# Side-chain replacements in a minibinder against a Streptomyces STAS domain protein

The target is a STAS domain-containing protein from Streptomyces. Its binding site is a largely helical surface, rich in leucine and threonine and bordered by loops carrying aromatic and charged residues. A 92-residue minibinder meets this surface with its first helix, a loop and its third helix.

Target sequence: MTVNADRCHVEVQDQHEGIRVVVMAGEFDLDNAGPLRAAMDPQAPGVHRYVVDVSEVTFADSITLTILLQATLAREVVLAGPQPPHLAQLLRLTGADRVFAHAPSVAEGRTMVVPPR

Starting binder sequence: GAEELAELIENFLAIFERVLRRGGVGFPPIIPEPGPPLTKGEMREALEEYEEQYKRLEELKKKEKRPKRLRIIEALLSHARDFMEELKKALQ

Structure prediction before any mutation:
């Protein structure tokens, strides 16, 4: 189905030195969660950190957040870039904003030290 | 362990999504077109579901020693307490 692909985009931009960069754009819901699940596989070999560019996410639901939280159980997840207002609100209401590491850009997300909390 | 916490994450967020697709509870709307307000019966059901998952999460917290998992558990417990409080207020 090509219509759902036009509403959202997930790209594994690279994977280098155990860091996988995932770019999310558009509207995410149950109908198009599969590519995100695949990109954020908590069992992916060789990944110790996901850097997820969220700057172009226009909508996200609880399925989207579940995928990200389940990934962070296994690996570091850094949410990179300015958070669109809807996503920022979802993270705040669920307390998930306190769970992920945050970076202002992908470049900083790749190199930052994630302190123990 | 990790499988149980992954399940609890999914369970809490599914209940949360179901409630937030409707109006009438003291959280700001996050869905552009929310459905009709929850009935008191629906609010009681959501509250009971939250309380069940909350008990499971508290038991898991007692066993968990890994700091990152504890942070996730504590975030979910805090979220659940806030949400259950709003449901209880709406039911008064």
């Amino acid at each position: 189905m090509t219509v759902n692909a036009d509403r959202c985009h997930v790209e594994v931009q690279d994977q280098h030195e155990g860091i996988r960069v995932v770019v999310m754009a558009g509207e995410f819901d149950l109908d198009n969660a599969g590519p995100l699940r695949a990109a954020m596989d908590p069992q992916a070999p060789g990944v110790h950190r996901y850097v997820v560019d969220v700057s172009e996410v226009t909508f996200a639901d609880s399925i989207t957040l579940t995928i990200l939280l389940q990934a962070t159980l296994a690996r570091e997840v850094v949410l990179a870039g300015p958070q669109p207002p809807h996503l920022a609100q979802l993270l705040r209401l669920t307390g998930a904003d306190r769970v992920f590491a945050h970076a202002p850009s992908v470049a900083e997300g790749r190199t930052m030290v994630v302190p123990p909390r | 362990g990790a499988e149980e916490l992954a399940e609890l994450i999914e369970n809490f967020l599914a209940i949360f999504e179901r409630v937030l697709r409707r109006g009438g509870v003291g959280f700001p709307p996050i869905i552009p077109e929310p459905g009709p307000p929850l009935t008191k019966g629906e609010m009681r059901e959501a509250l009971e579901e939250y309380e069940e998952q909350y008990k499971r999460l508290e038991e898991l917290k007692k066993k968990e020693k890994r700091p990152k998992r504890l942070r996730i558990i504590e975030a979910l417990l805090s979220h659940a307490r806030d949400f259950m409080e709003e449901l209880k207020k709406a039911l008064q």

All structures and changes in binding described here come from computation, not measurement. Each candidate is made from, and compared with, the baseline, meaning the best design up to that point.

## The binder's loop and neighbouring helices

The first candidate carries P28Q+I30S+A75N. In the binder's loop, P28 rests on target L93 and I30 makes a backbone hydrogen bond to target H86. A75, in the third helix, only grazes target T94, G95, R98 and V99. The candidate scores far below the baseline, and no reliable bound arrangement emerges. Losing proline may loosen the loop, or asparagine may crowd the target, but the three effects cannot be separated.

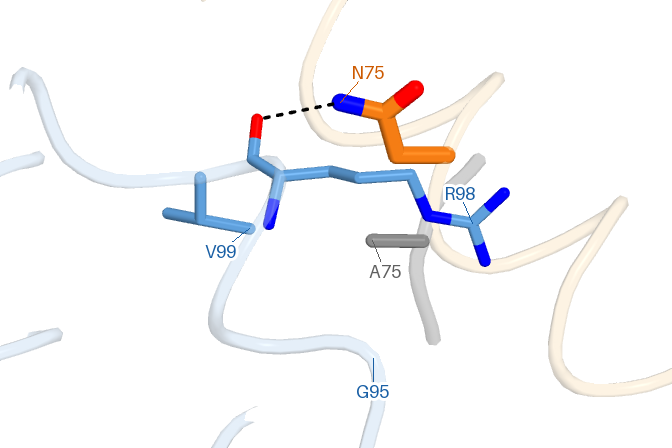
Binder replacement A75N, with the old side chain in gray, the new one in orange and target G95, R98 and V99 in blue. In every panel, a dashed line is a polar contact in that particular model; the text follows the consensus of the predictions, so the two can differ.

In F16A+E17F+G23E, the binder gives up a phenylalanine lying against target L93 and T94, a glutamate hydrogen-bonded to target S62 near the like-charged D61, and a glycine with no lasting contact. The result is a predicted loss. F17 spreads over target A60, D61, S62, L65 and L90, while A16 and E23 find no steady partner. Plausibly, the new ring does not make up for the one removed.

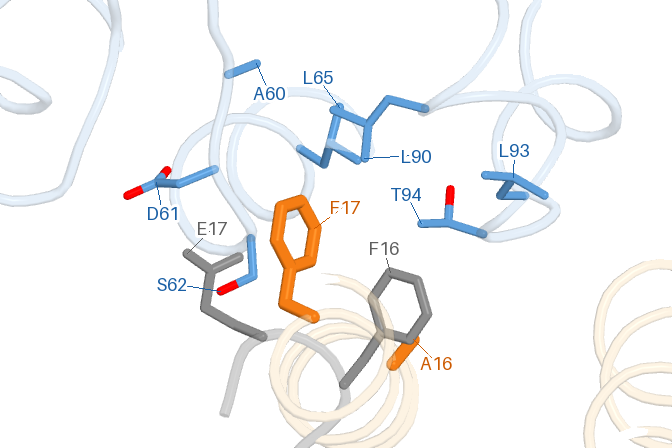
Binder E17F and F16A, with target D61, S62, L65, L90, L93 and T94.

P32K+K68L+H79F spans the loop and third helix. Binder P32 has no stable contact, K68 hydrogen-bonds to target T72 and the R75 backbone, and H79 bonds to the target L93 backbone while touching T94. This candidate scores about level with the baseline. K32 forms a salt bridge with target E27 and touches F59, L68 meets target T72, V99 and R117, and F79 covers target L93 and T94. These additions may offset the lost hydrogen bonds and some packing lost elsewhere.

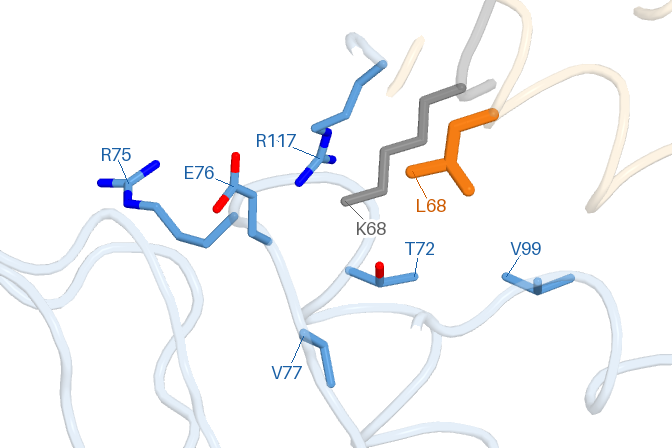
Binder K68L among target T72, R75, E76, V99 and R117.

## Along the first helix

A6I enlarges a binder alanine that sits against target Q70 and makes a backbone hydrogen bond to it. It scores below the baseline. I6 touches target Q70 and L73, but the hydrogen bond disappears, and binder I9 and L13 lose contact with target L73 and T66, respectively. Branching so close to the backbone may disturb how the helix settles.

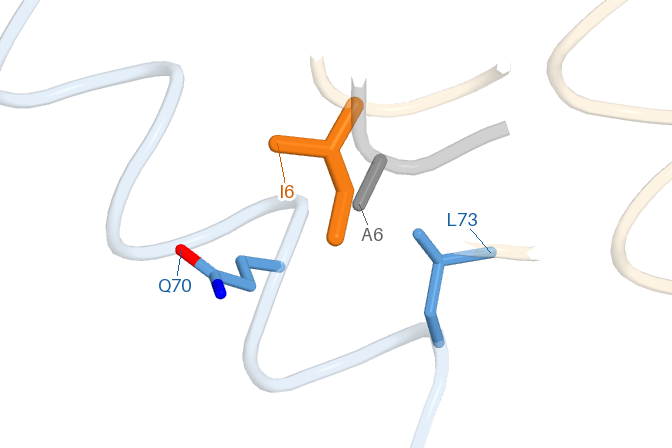
Binder A6I beside target Q70 and L73.

A6W+L13Q+H79E changes the same alanine, together with binder L13, which lies on target L65, T66 and T94, and binder H79, the partner of target L93 and T94. A loss is predicted, and the binder shifts position. W6 reaches target P42 as well as Q70 and L73, Q13 hydrogen-bonds to target T66, and E79 bonds to target S62. Binder I9 leaves target L69 and L73, suggesting that the new polar contacts come at the expense of hydrophobic packing.

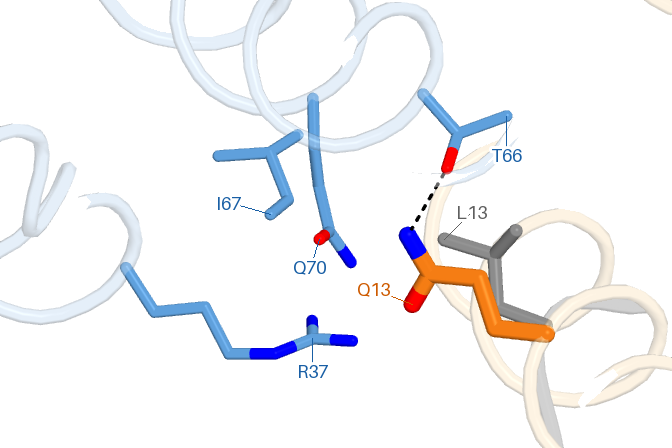
Binder L13Q near target R37, T66, I67 and Q70, with the old binder laid onto the new pose.

The single replacement F16R exchanges the binder's ring on target L93 and T94 for arginine. The predicted loss is large, and the binder can no longer be placed with confidence. This patch probably needs a nonpolar partner, since burying a charge is costly without an opposite charge nearby.

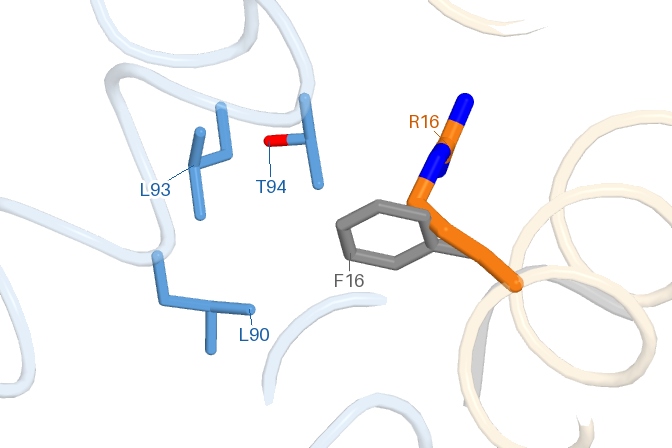
Binder F16R, laid onto the earlier design's pose, with target L90, L93 and T94.

I9P+F16Q+I31E alters three hydrophobic binder contacts: I9 with target T66, L69 and L73, F16 with target L93 and T94, and I31 with target F59. The combination scores far below the baseline and yields no dependable complex. Proline could break the helix, and the polar side chains could each undo packing, so no single cause can be assigned.

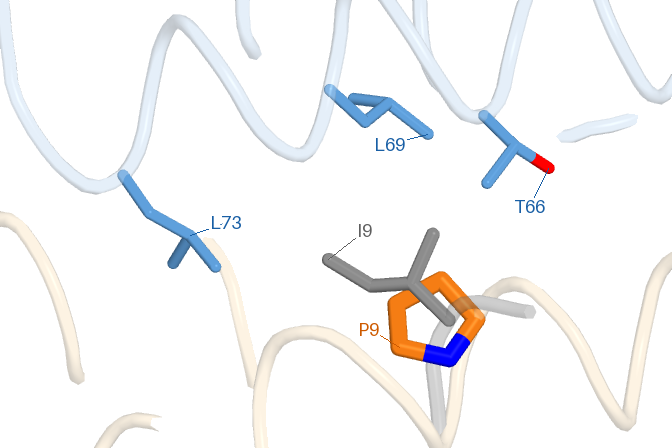
Binder I9P, laid onto the earlier design's pose, with target T66, L69 and L73.

E10L puts leucine in place of a binder glutamate that leans on target T66. It brings a large predicted loss. L10 scarcely reaches that threonine, binder I9 also parts from it, and binder A6 loses its hydrogen bond to target Q70. A polar residue may help seat the helix here, although these modest changes do not fully explain the size of the effect.

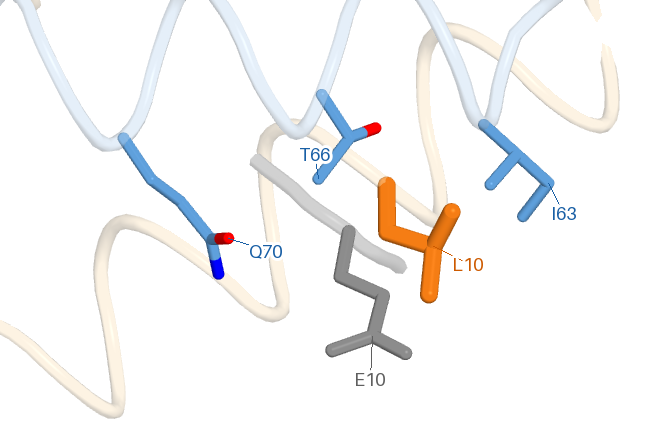
Binder E10L near target I63, T66 and Q70.

## The aromatic edge and the target's L73 patch

I31Y replaces the binder's loop isoleucine on target F59. This candidate scores above the baseline. Y31 contacts both F59 and H86 of the target, while binder F16 adds target L90 and binder I30 adds target L93. The broader ring seems to span two aromatic side chains and settle the surrounding interface. I31Y is carried forward into the baseline.

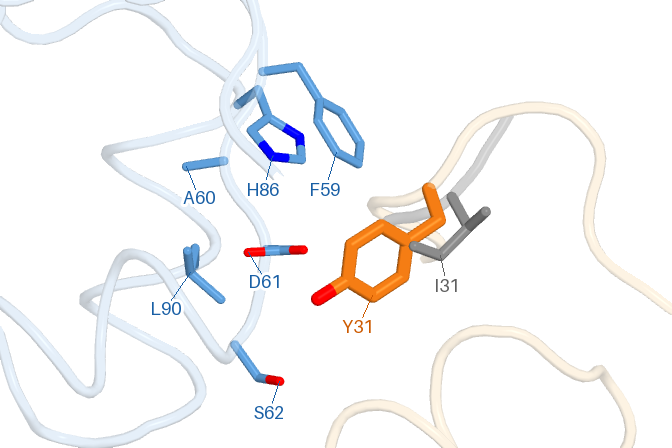
Binder I31Y with target F59, D61, H86 and L90.

A6R returns to the binder alanine against target Q70. Predicted binding is essentially unchanged. R6 keeps the backbone hydrogen bond and touches target Q70 and L73. Size alone is therefore unlikely to explain the loss with isoleucine, and a flexible side chain may simply be easier to accommodate. Alanine stays.

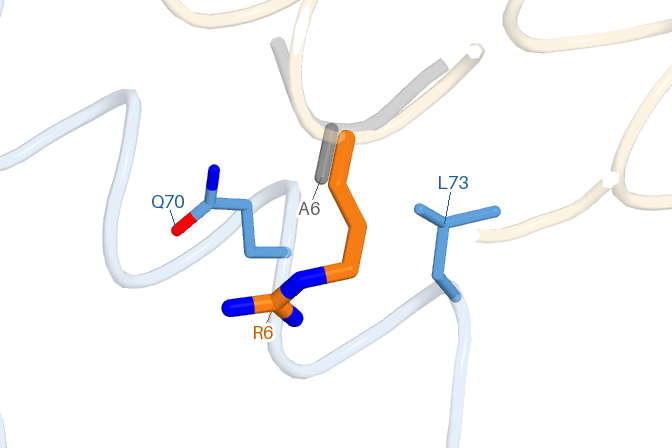
Binder A6R beside target Q70 and L73.

In the third helix, I72F changes a binder isoleucine nestled against target L73 and V99. The candidate scores far below the baseline, with no trustworthy binding geometry. A likely inference is that the rigid ring needs more room than this site offers.

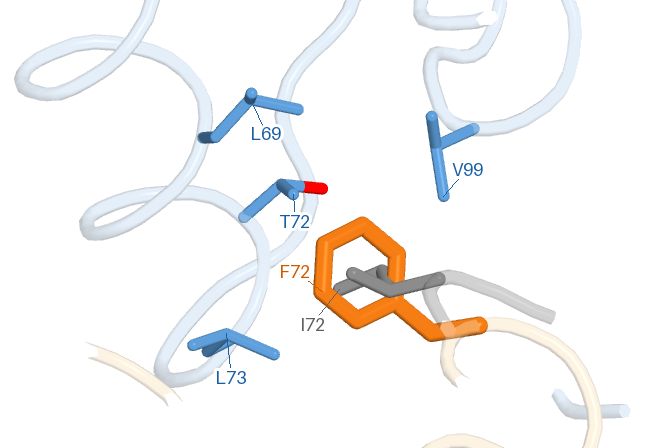
Binder I72F with target L69, T72, L73 and V99.

## The polar borders near target D61 and R117

E17D shortens the binder glutamate that hydrogen-bonds to both the side chain and backbone of target S62, close to D61. It makes no appreciable difference to the prediction and is not retained. D17 keeps the side-chain bond and remains near the like charge. Binder R21 gains a salt bridge to target D61 and binder Y31 bonds to the target S62 backbone, perhaps balancing the withdrawal of binder F16 from target L90 and L93.

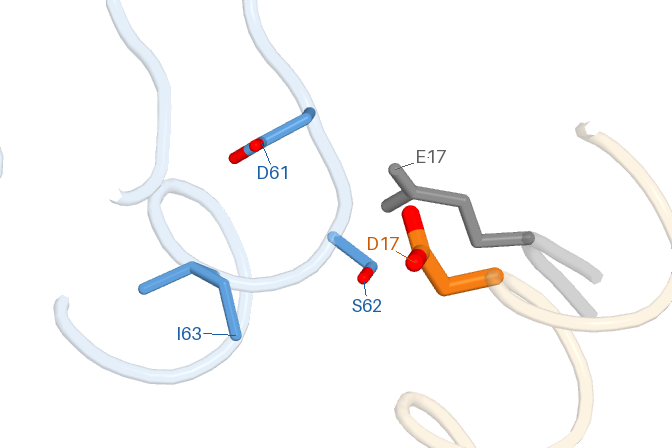
Binder E17D with target D61, S62 and I63.

E17T+S78D+F83K replaces that same partner of target S62, along with binder S78 and F83, which only brush target R98 and L93, respectively. A large predicted loss follows. T17 still hydrogen-bonds to target S62, D78 forms a salt bridge with target R98, and K83 stays marginal. Binder F16 loses target L90, and binder K68 loses a salt bridge to target E76. These mixed changes explain little, though lysine at position 83 might disrupt the binder's own core.

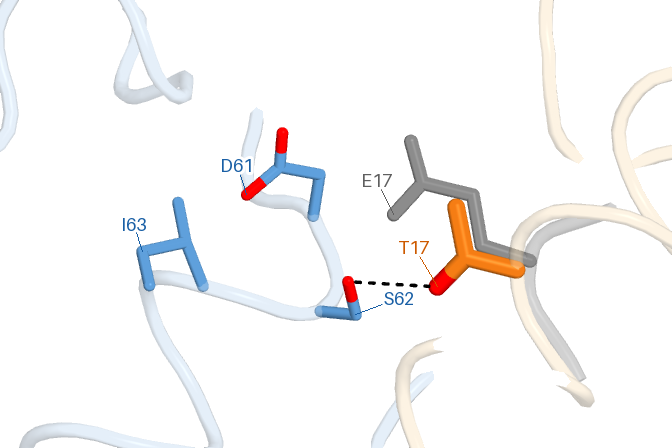
Binder E17T with target D61, S62 and I63.

K68Q removes the charge from the binder lysine that pairs with target E76 and hydrogen-bonds to target T72 and the R75 backbone. The outcome is a predicted gain, and K68Q joins the baseline. Q68 bonds to target T72 and the V99 backbone and lies against R117. New hydrogen bonds also link binder E10 to target Q70 and binder R71 to the target P116 backbone. A neutral amide, able to both donate and accept hydrogen bonds, may suit the neighbourhood of the target arginine better than lysine does.

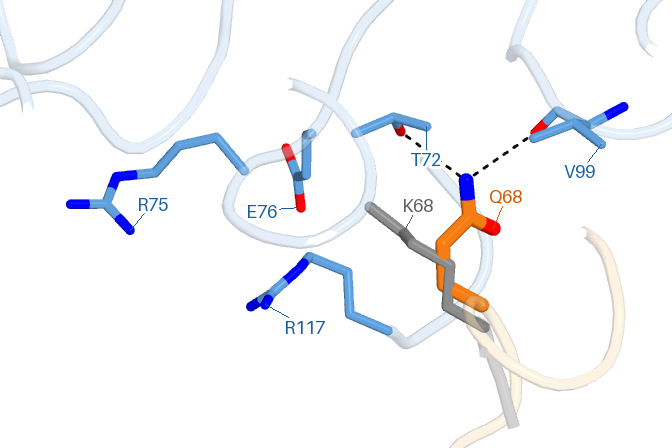
Binder K68Q among target T72, R75, E76, V99 and R117.

On this baseline, E17D again shortens the binder glutamate held by target S62 near D61. The two designs score about alike, so glutamate remains. D17 bonds to the target S62 side chain, and binder Y31 takes over the backbone bond. This time the acid is no longer close to target D61, suggesting that easing this repulsion is not sufficient by itself.

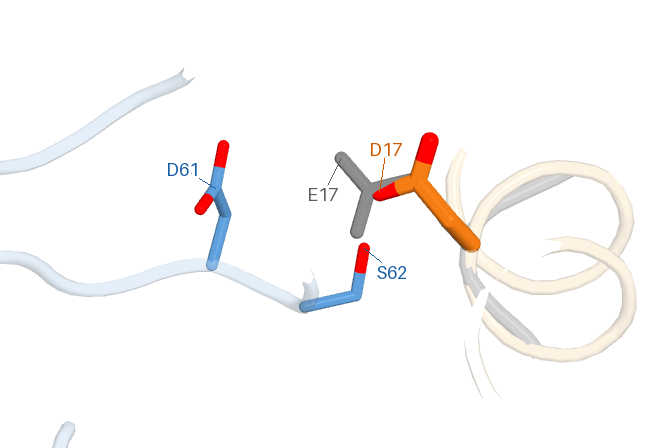
Binder E17D beside target D61 and S62.

E17R+L20M+I72V reverses the binder's charge beside target D61 and S62, changes a leucine that skims target L93, and trims the isoleucine on target L73 and V99. It scores above the baseline, and all three replacements are kept. R17 forms a salt bridge with target D61 while touching S62, and binder Y31 gains a hydrogen bond to the same aspartate. M20 remains peripheral, and V72 keeps both hydrophobic partners. Charge pairing is an attractive explanation, but no candidate isolates it.

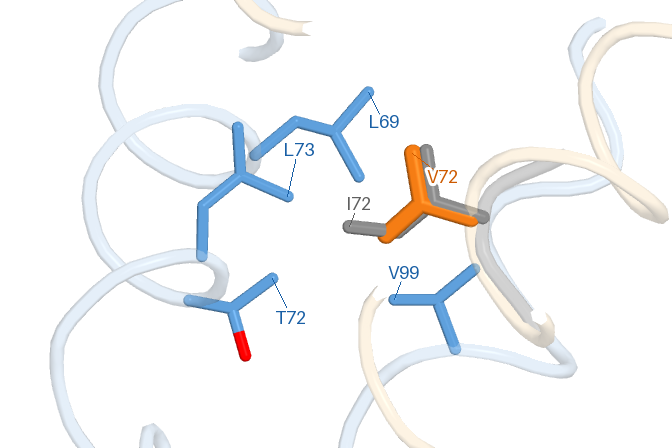
Binder I72V with target L69, T72, L73 and V99.

R17H+R66D+Q68M changes the binder arginine paired with target D61, a loop arginine near the like-charged target R117, and the glutamine bonded to target T72 and V99. The candidate scores below the baseline and is set aside. H17 and M68 make only glancing contact, D66 makes no steady contact, and binder Y31 loses its bond to target D61. Binder R71 moves from the backbone of target P116 to that of R98. The loss of polar links at both borders probably contributes.

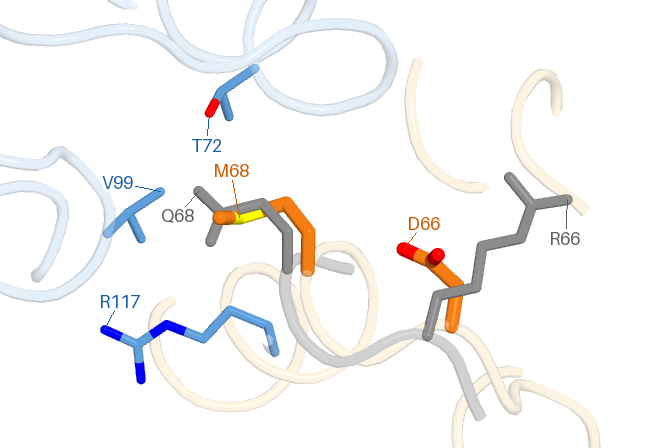
Binder Q68M and R66D with target T72, V99 and R117.

## The interface as a whole

The best design carries E17R+L20M+I31Y+K68Q+I72V. It scores far above the starting binder, and its interface is predicted with confidence.

Its sequence is: GAEELAELIENFLAIFRRVMRRGGVGFPPIYPEPGPPLTKGEMREALEEYEEQYKRLEELKKKEKRPQRLRVIEALLSHARDFMEELKKALQ

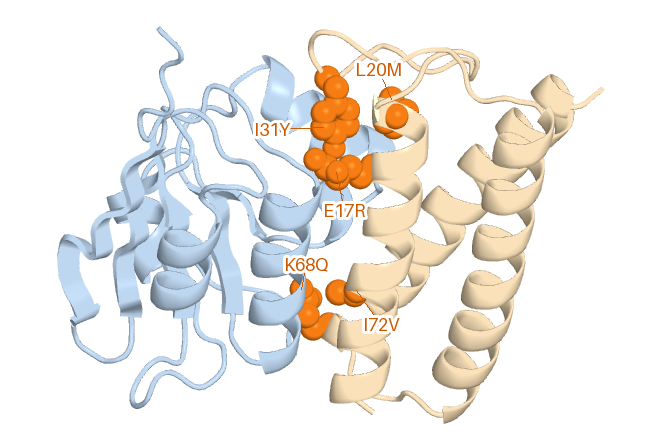
The whole final complex, with the target in pale blue, the binder in pale orange and side chains that differ from the start as orange spheres.

The predictions favor a binder with a hydrophobic centre and well-matched polar borders. On the first helix, binder L5, I9, L13 and F16 cover the target's leucines and threonines, with the clearest evidence for a nonpolar side chain at position 16. Beside them, binder A6 and E10 hydrogen-bond to target Q70. In the loop, tyrosine is preferred to isoleucine at binder position 31, where it can both lie against target F59 and bond to D61.

On the binder's third helix, the predictions favor a neutral amide at 68 and a compact aliphatic residue, valine or isoleucine, at 72, while H79 supplies a hydrogen bond to the target L93 backbone. Arginine at binder position 17 appears well matched to target D61, although its support comes only from combined replacements.

Judged by single replacements, the binder changes to avoid are arginine at 16, an aromatic ring at 72, leucine at 10 and isoleucine at 6. Combined replacements also caution, less specifically, against proline in the first helix and polar residues at hydrophobic contacts. An added salt bridge or a bigger side chain does not ensure a predicted gain, and the favored designs are those that improve the borders while leaving the central packing in place.